# Tuning an antibody Fv against a Comamonadaceae H-NS protein

The site on this H-NS histone family protein, from Comamonadaceae, mixes hydrophobic side chains with acids and lysines across helices and loops. A binder has to cover the greasy parts without stripping water from charges it cannot pair.

Target: MAKELTLAELQAQIEELQNKAQAIIQAEKAGVIEGMKAQILQYGITASELGFKTSEAAKSAKASGAGKTATVPMYKNKDNEGETWHGGKGRLPLWLQAILKEIQKTKPEAGNPELKQWLDENGYKI

Starting Fv: VH: EVQLQQSGAELVKPGASVKLSCTASGFDITFYAMHWVKQRPEQGLEWIGRIIARHDSTKYDPKFQGKATITADTSSNAAYLQLSSLTSEDTAVYFCARIFLGFPYWGQGTLVTVSS VL: DIVLTQSPASLAVSLGQRATISCRASESLFYDDYNQLHWYQQKPGQPPKLLIYRASTLESGIPTRFSGSGSRTDFTLTINPVEADDVATYYCQQSRQLPWAFGGGTKLEIK

Computed backbone of the complex, before any changes:
Amino acid sequence: MAKELTLAELQAQIEELQNKAQAIIQAEKAGVIEGMKAQILQYGITASELGFKTSEAAKSAKASGAGKTATVPMYKNKDNEGETWHGGKGRLPLWLQAILKEIQKTKPEAGNPELKQWLDENGYKI
Amino acid sequence: EVQLQQSGAELVKPGASVKLSCTASGFDITFYAMHWVKQRPEQGLEWIGRIIARHDSTKYDPKFQGKATITADTSSNAAYLQLSSLTSEDTAVYFCARIFLGFPYWGQGTLVTVSS
Amino acid sequence: DIVLTQSPASLAVSLGQRATISCRASESLFYDDYNQLHWYQQKPGQPPKLLIYRASTLESGIPTRFSGSGSRTDFTLTINPVEADDVATYYCQQSRQLPWAFGGGTKLEIK
């Protein structure tokens, strides 16, 4: 018969798993930050456009504004390589509007999250 | 509206091959990936693989590599599952399913019986 | 490969009561703000029927007495209240990582 865990032992296991999860989050955070920096550079986004105060805007603009924005797109139209999408908010390119409209035939409430999932599942993610 | 119509039951000998069809209506198979799922009698579901017909891209569970070949014919709007070197372990119902937000659409299943 | 472990393997519940089915994944199923875990009902001689997608979203046409909860590695399908039409086998399925996988299934019976 396998040992039964006490409440204290279960709570300790939960705490250990939570600590491991936190460590994973910290390890992945650097990659997320680099992705954000790339998008800021790609679109020439200033710190003031993100809502930072003037002095913080100057510091952020220096860090991100050293060159032209060239953020790598997240998605590429495999049928027309000139068409890309950054995966963010804003007006959808026409090629994506057509895809979303087709999705909505069976999922009328579909929006950008469902469009992203369609793109991922069909191999459009770069 | 969306329907997946599968070919009829197959009775085949060990060592032979069989090719099952799944014809889609209500959508274009170039728009949604097509998947195949195996279910042995009185047992659970096993994912075989899928095809993205638009890009002719296939992926398989390693345990079906060499056993299963998935193809599609966009002109007939159909996906196919070929099973080779059949053994008694291949006796099962085979389902096709259309992806997107899980598997909302399934074919009716095709029974393949491998018997000497 | 991600393994899905369902429990219990079978379950008998009185009409009108609550049924709870567990699915545990060997790795997190969380991706891009959603858990890639889906629930199906299968009756003998029929294909599986999608109930819940992305852990907690009810498929169109499915009664609200079906619900899904959980995240990352631990997921639950709840049927409340259980009706006679719910006698079936229930499967969880992950779409986070190829090869995709189904749980071993849970048979629900009426006491």
């Amino acid at each position: 018969m396998a040992k039964e865990l006490t409440l204290a032992e279960l709570q300790a296991q939960i705490e250990e798993l939570q600590n491991k999860a936190q460590a994973i989050i910290q390890a992945e955070k650097a990659g997320v930050i680099e992705g954000m920096k790339a998008q800021i550079l790609q679109y020439g986004i200033t710190a003031s456009e993100l809502g930072f105060k003037t002095s913080e805007a100057a510091k952020s603009a220096k860090a991100s504004g050293a060159g032209k924005t060239a953020t790598v797109p997240m998605y590429k139209n495999k049928d027309n390589e000139g068409e890309t999408w950054h995966g963010g908010k804003g007006r959808l390119p026409l090629w994506l509007q057509a895809i979303l409209k087709e999705i909505q035939k069976t999922k009328p409430e579909a929006g950008n999250p469902e469009l992203k999932q369609w793109l991922d599942e069909n191999g459009y993610k770069i | 509206e969306v329907q997946l119509q599968q070919s009829g039951a197959e009775l085949v000998k060990p060592g032979a091959s069989v090719k099952l069809s799944c014809t889609a209506s209500g959508f274009d198979i170039t728009f949604y990936a097509m998947h195949w799922v195996k279910q042995r009698p009185e047992q659970g579901l096993e994912w075989i693989g899928r095809i993205i017909a638009r890009h002719d891209s296939t992926k398989y569970d390693p345990k079906f590599q060499g056993k299963a070949t998935i193809t599609a014919d966009t002109s007939s709007n159909a996906a196919y599952l070929q099973l080779s070197s059949l053994t008694s372990e291949d006796t099962a119902v085979y389902f096709c399913a259309r992806i997107f937000l899980g598997f909302p659409y399934w074919g009716q299943g095709t029974l393949v019986t491998v018997s000497s | 490969d991600i393994v899905l472990t369902q429990s219990p393997a079978s379950l008998a519940v009185s009409l009108g009561q609550r049924a709870t089915i567990s699915c545990r994944a060997s790795e997190s199923l969380f991706y891009d703000d959603y858990n890639q875990l889906h629930w199906y009902q299968q009756k003998p001689g029929q294909p599986p029927k999608l109930l819940i997608y992305r852990a907690s979203t009810l498929e169109s046409g499915i009664p609200t007495r079906f619900s899904g909860s959980g995240s990352r590695t631990d997921f639950t399908l709840t049927i409340n209240p259980v009706e006679a039409d719910d006698v079936a086998t229930y499967y969880c399925q992950q779409s986070r990582q190829l090869p995709w996988a189904f749980g071993g299934g849970t048979k629900l019976e009426i006491k």

Every structure and outcome here comes from computation, with no binding measured. Numbering is sequential along each chain. Antibody residues are marked VH or VL, and unmarked residues belong to the target. Each design is made from, and compared with, the best so far, called the reference.

## Design 1: VH p.Phe31Tyr + p.Arg54Thr + p.Phe100Ala + p.Tyr105Phe

VH Phe31 and VH Phe100 both rest on Ile103 and Trp118. VH Arg54 pairs with Asp79 and hydrogen-bonds to Tyr124, while VH Tyr105 grazes Thr106.

The design comes out far behind in the prediction, with no reliable pose. Losing a buried ring and a salt bridge could both hurt, but their effects cannot be separated.

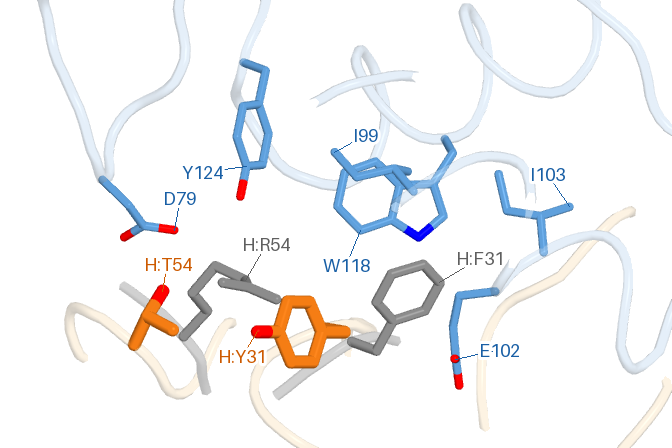
VH p.Phe31Tyr + p.Arg54Thr overlaid on the reference pose near Asp79, Ile103 and Trp118, with old side chains gray, new ones orange and target residues blue. Each close-up shows one of several predicted models, with close polar atoms joined by dashes; some don't hold up in repeat predictions, and the text doesn't count them.

## Design 2: VH p.Ile52Gln + p.Arg98Met + p.Leu101Trp, VL p.Asp32Trp

VH Ile52 contacts Asn122, VH Arg98 brushes Thr106, and VH Leu101 lies against Lys107 and Gln117. VL Asp32 sits near the like-charged Asp120.

This combination falls far behind and cannot be placed with confidence. Two bulky tryptophans may cost more than relieving the charge repulsion gains.

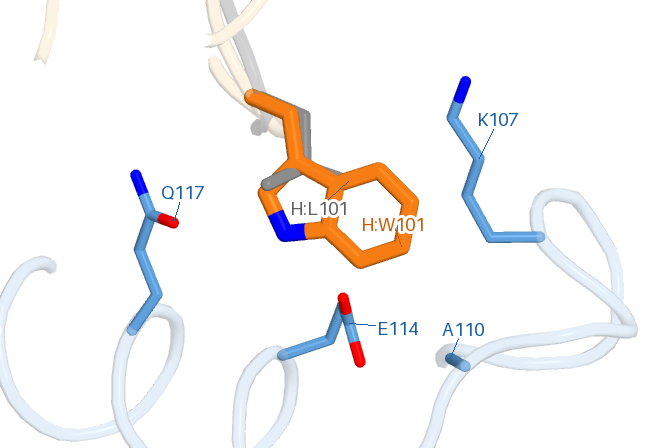
VH p.Leu101Trp on the reference pose, beside Lys107, Glu114 and Gln117.

## Design 3: VH p.Phe31Tyr + p.Ile99Val + p.Phe100Asp, VL p.Tyr53Pro

Along with the two phenylalanines on Trp118, this changes VH Ile99, which contacts Glu121, and framework VL Tyr53, which skims Lys107 and Glu109.

The prediction puts it far behind, without a trustworthy pose. One suspect is the aspartate, which would bring a negative charge against hydrophobic residues and Glu114. Proline might also distort the framework.

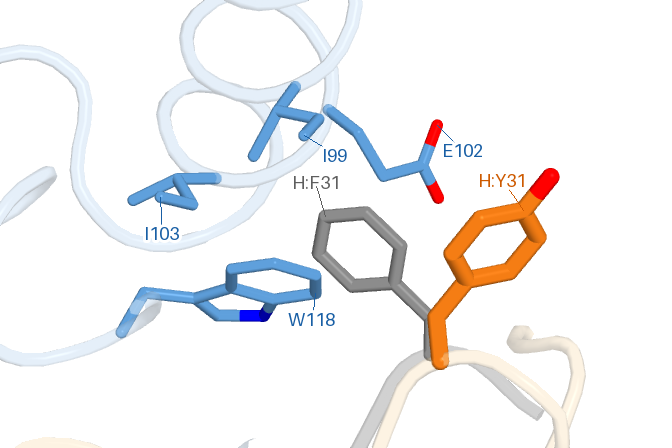
VH p.Phe31Tyr on the reference pose, among Ile99, Glu102, Ile103 and Trp118.

## Design 4: VH p.Arg98Gln + p.Phe100Ile, VL p.Tyr34Lys + p.Tyr53Arg

VH Phe100 spans Ile103, Glu114, Gln117 and Trp118, and VL Tyr34 covers Pro113. VH Arg98 and VL Tyr53 make only glancing contact.

The design comes out far behind, its pose uncertain. Isoleucine stays hydrophobic but lacks a flat face, and the VL arginine could repel Lys107. Either might contribute.

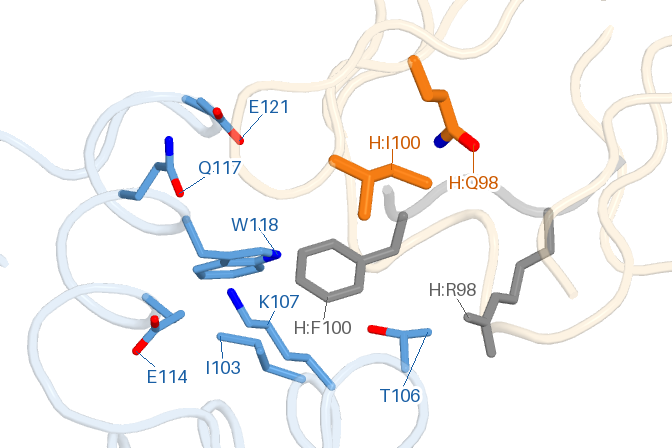
VH p.Phe100Ile + p.Arg98Gln with Ile103, Thr106, Glu114 and Trp118.

## Design 5: VH p.Tyr32Ile

VH Tyr32, in CDR-H1, leans on Trp118.

The mutant comes out behind in the prediction, and no dependable pose emerges. With just one change, the loss belongs to this position. A branched aliphatic side chain probably cannot reproduce the ring's fit against the indole.

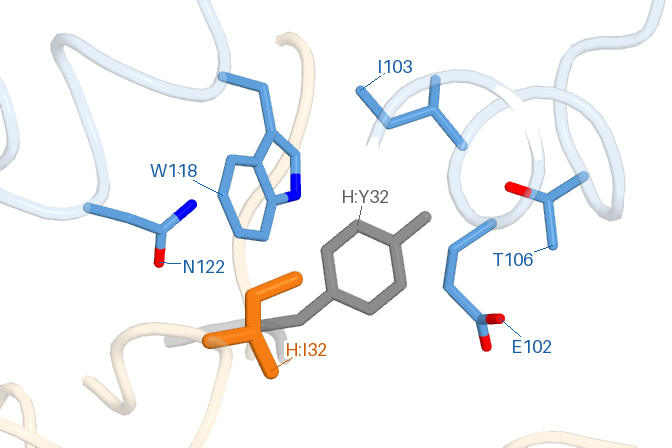
VH p.Tyr32Ile near Ile103, Trp118 and Asn122.

## Design 6: VL p.Trp100Tyr

VL Trp100, in CDR-L3, has no consistent contact with the target.

This one comes out ahead in the prediction and becomes the reference. The tyrosine only brushes Glu121, but the VH Ala33 backbone gains a hydrogen bond to Asn122, and VH Phe100 reaches Lys107. The smaller ring may let the neighboring VH loops settle better.

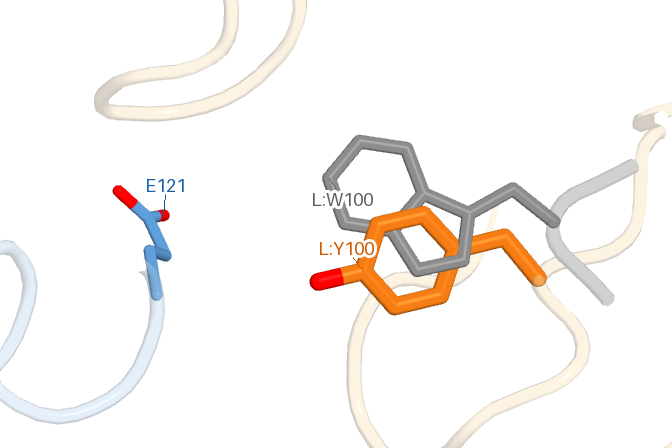
VL p.Trp100Tyr beside Glu121.

## Design 7: VH p.Ile52Tyr

VH Ile52, in CDR-H2, rests against Asn122.

The design finishes about level, so the reference stays. Tyrosine stretches across Glu121, Asn122 and Gly123 and hydrogen-bonds to the Gly123 backbone, while the VH Leu101 backbone bonds to Glu121. These additions may only repay the cost of displacing water from polar groups.

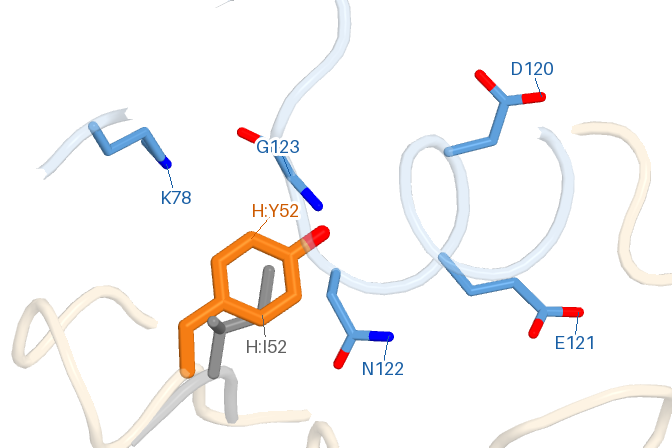
VH p.Ile52Tyr near Glu121, Asn122 and Gly123.

## Design 8: VH p.Phe31Glu + p.Phe100Pro, VL p.Tyr34Thr + p.Tyr100Pro

VH Phe31 covers Ile99, Glu102, Ile103 and Trp118, and VH Phe100 shares the last two. VL Tyr34 sits on Pro113, and VL Tyr100 grazes Glu121.

The result is far behind, with no convincing pose. Aromatic surface disappears, glutamate would face Glu102, and prolines constrain both CDR3 loops, so there are several plausible causes.

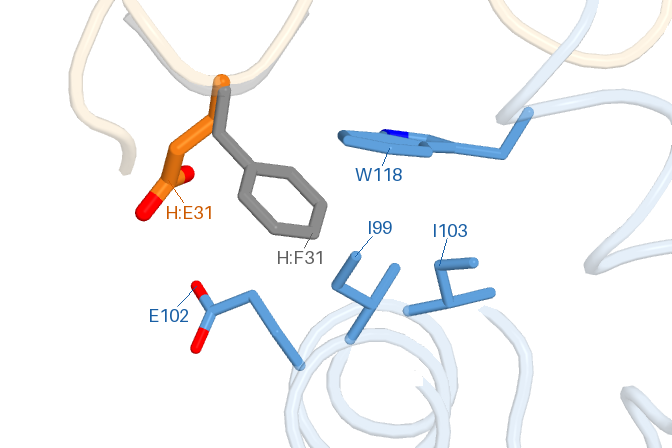
VH p.Phe31Glu on the reference pose, near Glu102, Ile103 and Trp118.

## Design 9: VH p.Asp28Ser + p.Ile52Tyr

VH Asp28 makes no lasting target contact, and VH Ile52 still touches Asn122.

The pair comes out ahead in the prediction and is carried forward. VH Tyr52 now lies on Asn122 and Tyr124, hydrogen-bonding to the latter. VH His55 bonds to Asp79, the VH Leu101 backbone bonds to Glu121, and VL Tyr31 contacts Asp120.

Since the tyrosine alone was level, the serine appears to matter, although it has no steady contact either. Removing negative charge near an acid-rich site, or shifting CDR-H1, might explain it.

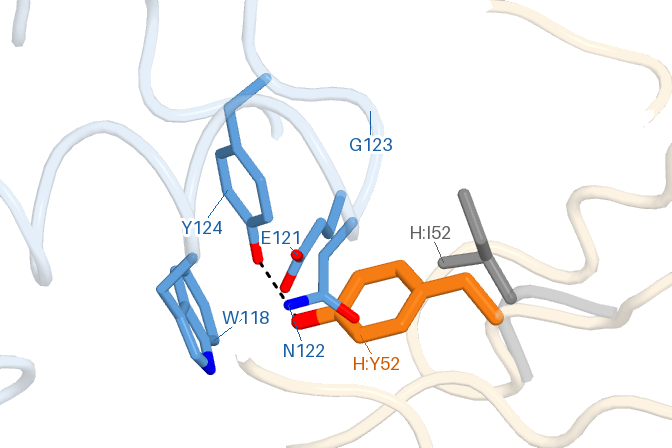
VH p.Ile52Tyr with Asn122, Gly123 and Tyr124.

## Design 10: VH p.Ile99Pro + p.Phe100Arg + p.Leu101Asp, VL p.Tyr34Met

The three consecutive CDR-H3 residues together contact Ile103, Lys107, Glu114, Gln117, Trp118 and Glu121. VL Tyr34 covers Pro113.

The prediction leaves this design far behind and its placement unresolved. The new charges have potential partners nearby, but probably cannot substitute for a hydrophobic loop tip.

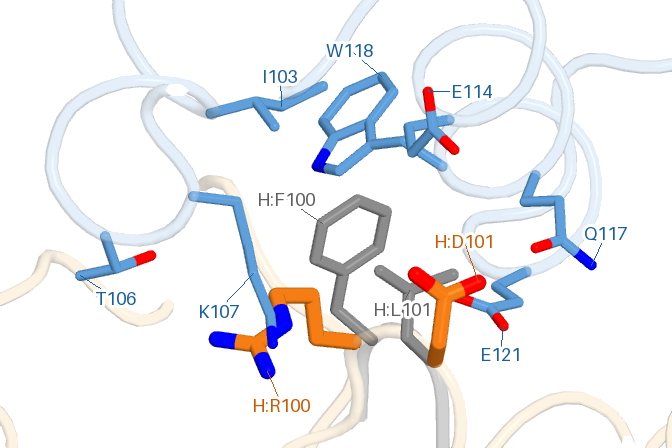
VH p.Phe100Arg + p.Leu101Asp on the reference pose, near Lys107, Glu114 and Trp118.

## Design 11: VH p.Tyr32Val + p.Arg50Thr + p.Phe100Gln, VL p.Arg54Asp

VH Tyr32 and VH Phe100 both touch Trp118, VH Arg50 skims Gly123, and VL Arg54 forms a salt bridge with Glu114.

It comes out far behind, lacking a credible pose. Valine may repeat isoleucine's problem at VH position 32, while the VL charge reversal would turn attraction to Glu114 into repulsion.

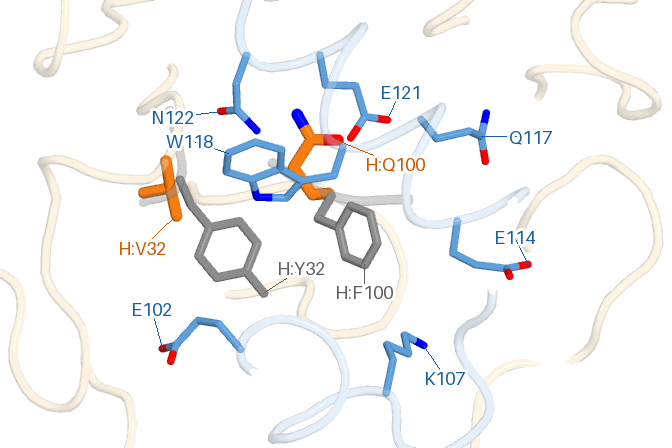
VH p.Phe100Gln + p.Tyr32Val on the reference pose, near Glu114, Gln117 and Trp118.

## Design 12: VH p.Phe31Val + p.Arg54Ala, VL p.Gln36Phe + p.Arg54Ser

VH Phe31 occupies the hydrophobic patch, and VL Gln36 hydrogen-bonds to Gln117. VH Arg54 pairs with Asp79, and VL Arg54 with Glu114.

This design lands far behind, with no well-defined complex. Giving up both salt bridges and a large ring is the likely burden.

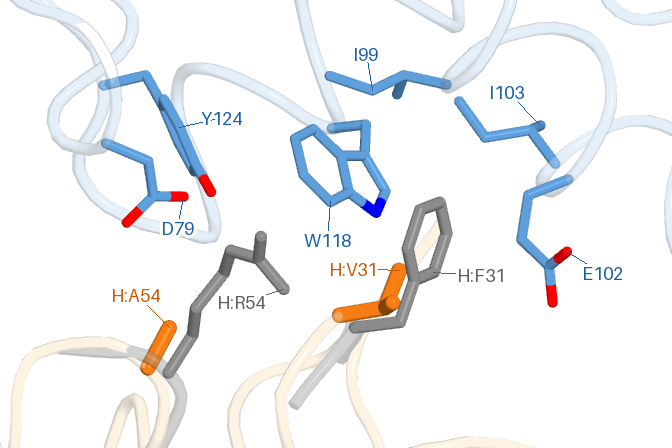
VH p.Phe31Val + p.Arg54Ala on the reference pose, near Asp79, Ile103 and Trp118.

## Design 13: VL p.Gln36Phe

Here VL Gln36, the hydrogen-bond partner of Gln117, changes alone.

The prediction is roughly a tie, and the reference stands. Phenylalanine lies against Gln117, apparently a fair trade for the bond. Elsewhere, VH Ala33 and VH His55 lose their bonds to Asn122 and Asp79, and VH Ile99 loosens from Glu121.

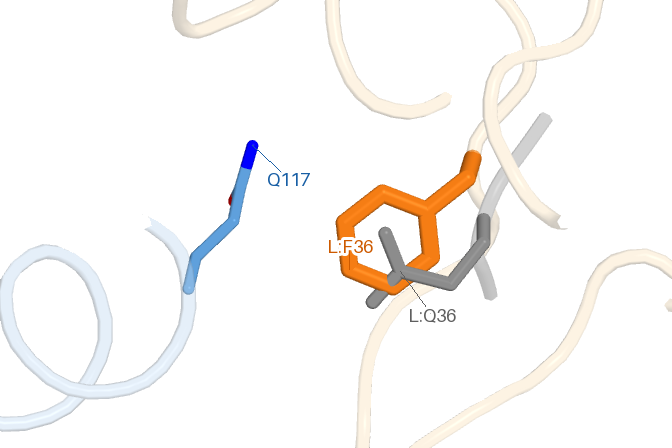
VL p.Gln36Phe beside Gln117.

## Design 14: VH p.Ser57Asp + p.Ile99Ala, VL p.Gln36Phe + p.Gln97Lys

VH Ile99 contacts Glu121 and VL Gln36 bonds to Gln117. Neither VH Ser57 nor VL Gln97 steadily touches the target.

The design comes out ahead in the prediction, and all four mutations enter the reference. VL Phe36 rests on Gln117, VH Ala99 just reaches Glu121, and the new charges find no steady target partners.

VH Leu101 trades Gln117 and its Glu121 backbone bond for Glu114, and VH Ala33 loses its Asn122 bond. VL Tyr53 settles on Lys107, and VL Arg54 adds packing against Glu114. The smaller alanine may permit this shift, but no single mutation can be credited.

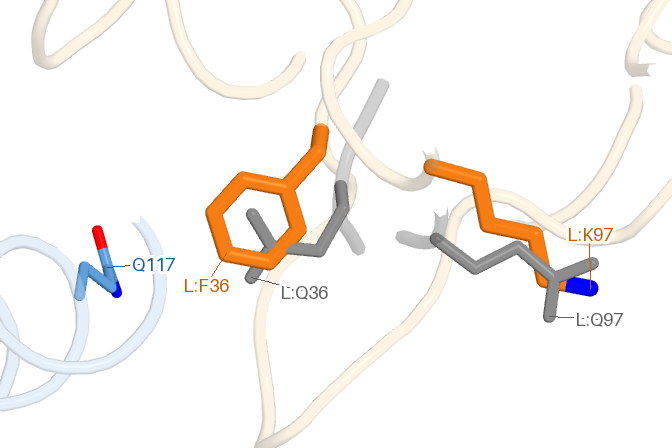
VL p.Gln36Phe + p.Gln97Lys, shown with Gln117.

## Design 15: VH p.Arg98His, VL p.Tyr31Phe

VH Arg98 grazes Thr106, while VL Tyr31 hydrogen-bonds to Lys125.

The pair drops far behind in the prediction. Histidine makes no steady contact, phenylalanine only skims Asp120 and Lys125, and VL Tyr53 loses its packing on Lys107. The missing hydroxyl could be responsible, as could a role for arginine in supporting CDR-H3.

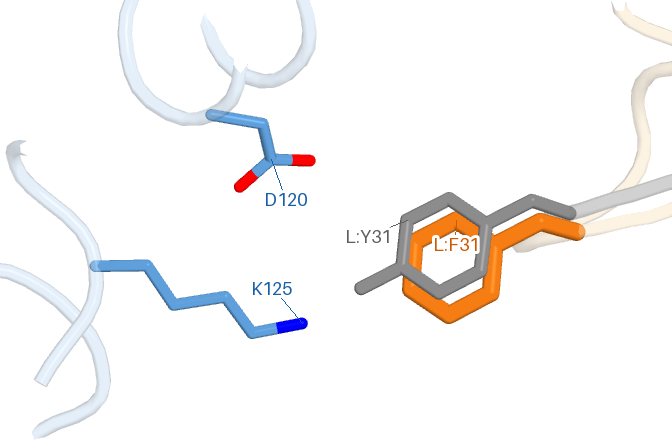
VL p.Tyr31Phe near Asp120 and Lys125.

## Design 16: VL p.Arg54Phe

VL Arg54, in CDR-L2, lies along Glu114 and Gln117, forming a salt bridge with the first and a hydrogen bond with the second.

The mutant comes out far behind in the prediction. Phenylalanine keeps only the packing on Gln117, VH Tyr52 loses Tyr124, and VL Tyr31 loses its Lys125 bond. New hydrogen bonds from VH Arg98 to Thr106 and VL Tyr53 to Lys107 do not compensate. Arginine's charge and hydrogen bonding probably help position the whole interface.

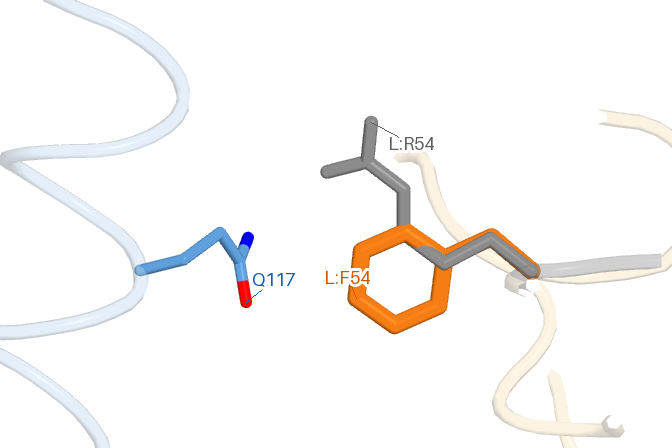
VL p.Arg54Phe beside Gln117, with the reference overlaid on the new pose.

## What the predictions favor at this site

Design 14 is the best overall, far ahead of the start and with a confidently predicted interface. It carries VH p.Asp28Ser + p.Ile52Tyr + p.Ser57Asp + p.Ile99Ala and VL p.Gln36Phe + p.Gln97Lys + p.Trp100Tyr.

Final Fv: VH: EVQLQQSGAELVKPGASVKLSCTASGFSITFYAMHWVKQRPEQGLEWIGRIYARHDDTKYDPKFQGKATITADTSSNAAYLQLSSLTSEDTAVYFCARAFLGFPYWGQGTLVTVSS VL: DIVLTQSPASLAVSLGQRATISCRASESLFYDDYNFLHWYQQKPGQPPKLLIYRASTLESGIPTRFSGSGSRTDFTLTINPVEADDVATYYCQQSRKLPYAFGGGTKLEIK

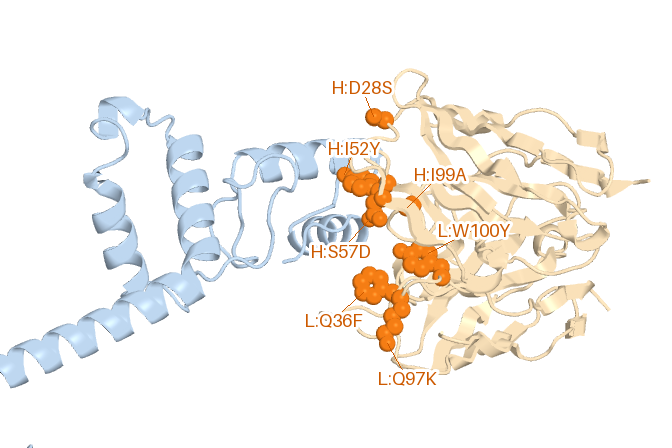
The final complex, with the target pale blue, the Fv pale orange and side chains that differ from the start as orange spheres.

The predictions favor aromatic rings at VH 31, 32 and 100 over the patch around Ile103 and Trp118, with VH Leu101 alongside. Only VH Tyr32 was tested alone, so the case for the others rests on contacts and combined mutations.

Around that core, the favored design pairs charges: VL Arg54 with Glu114, the best-supported pair, then VH Arg54 with Asp79 and VL Glu59 with Lys107. Tyrosines at VH 52 and VL 31 supply hydrogen bonds to Tyr124 and Lys125.

The modelled interface accepts glutamine or phenylalanine at VL 36 and prefers tyrosine to tryptophan at VL 100, so the periphery offers room for adjustment. The changes to avoid, by these predictions, are shrinking or charging the core rings, putting proline in CDR-H3, and leaving Glu114 without its arginine.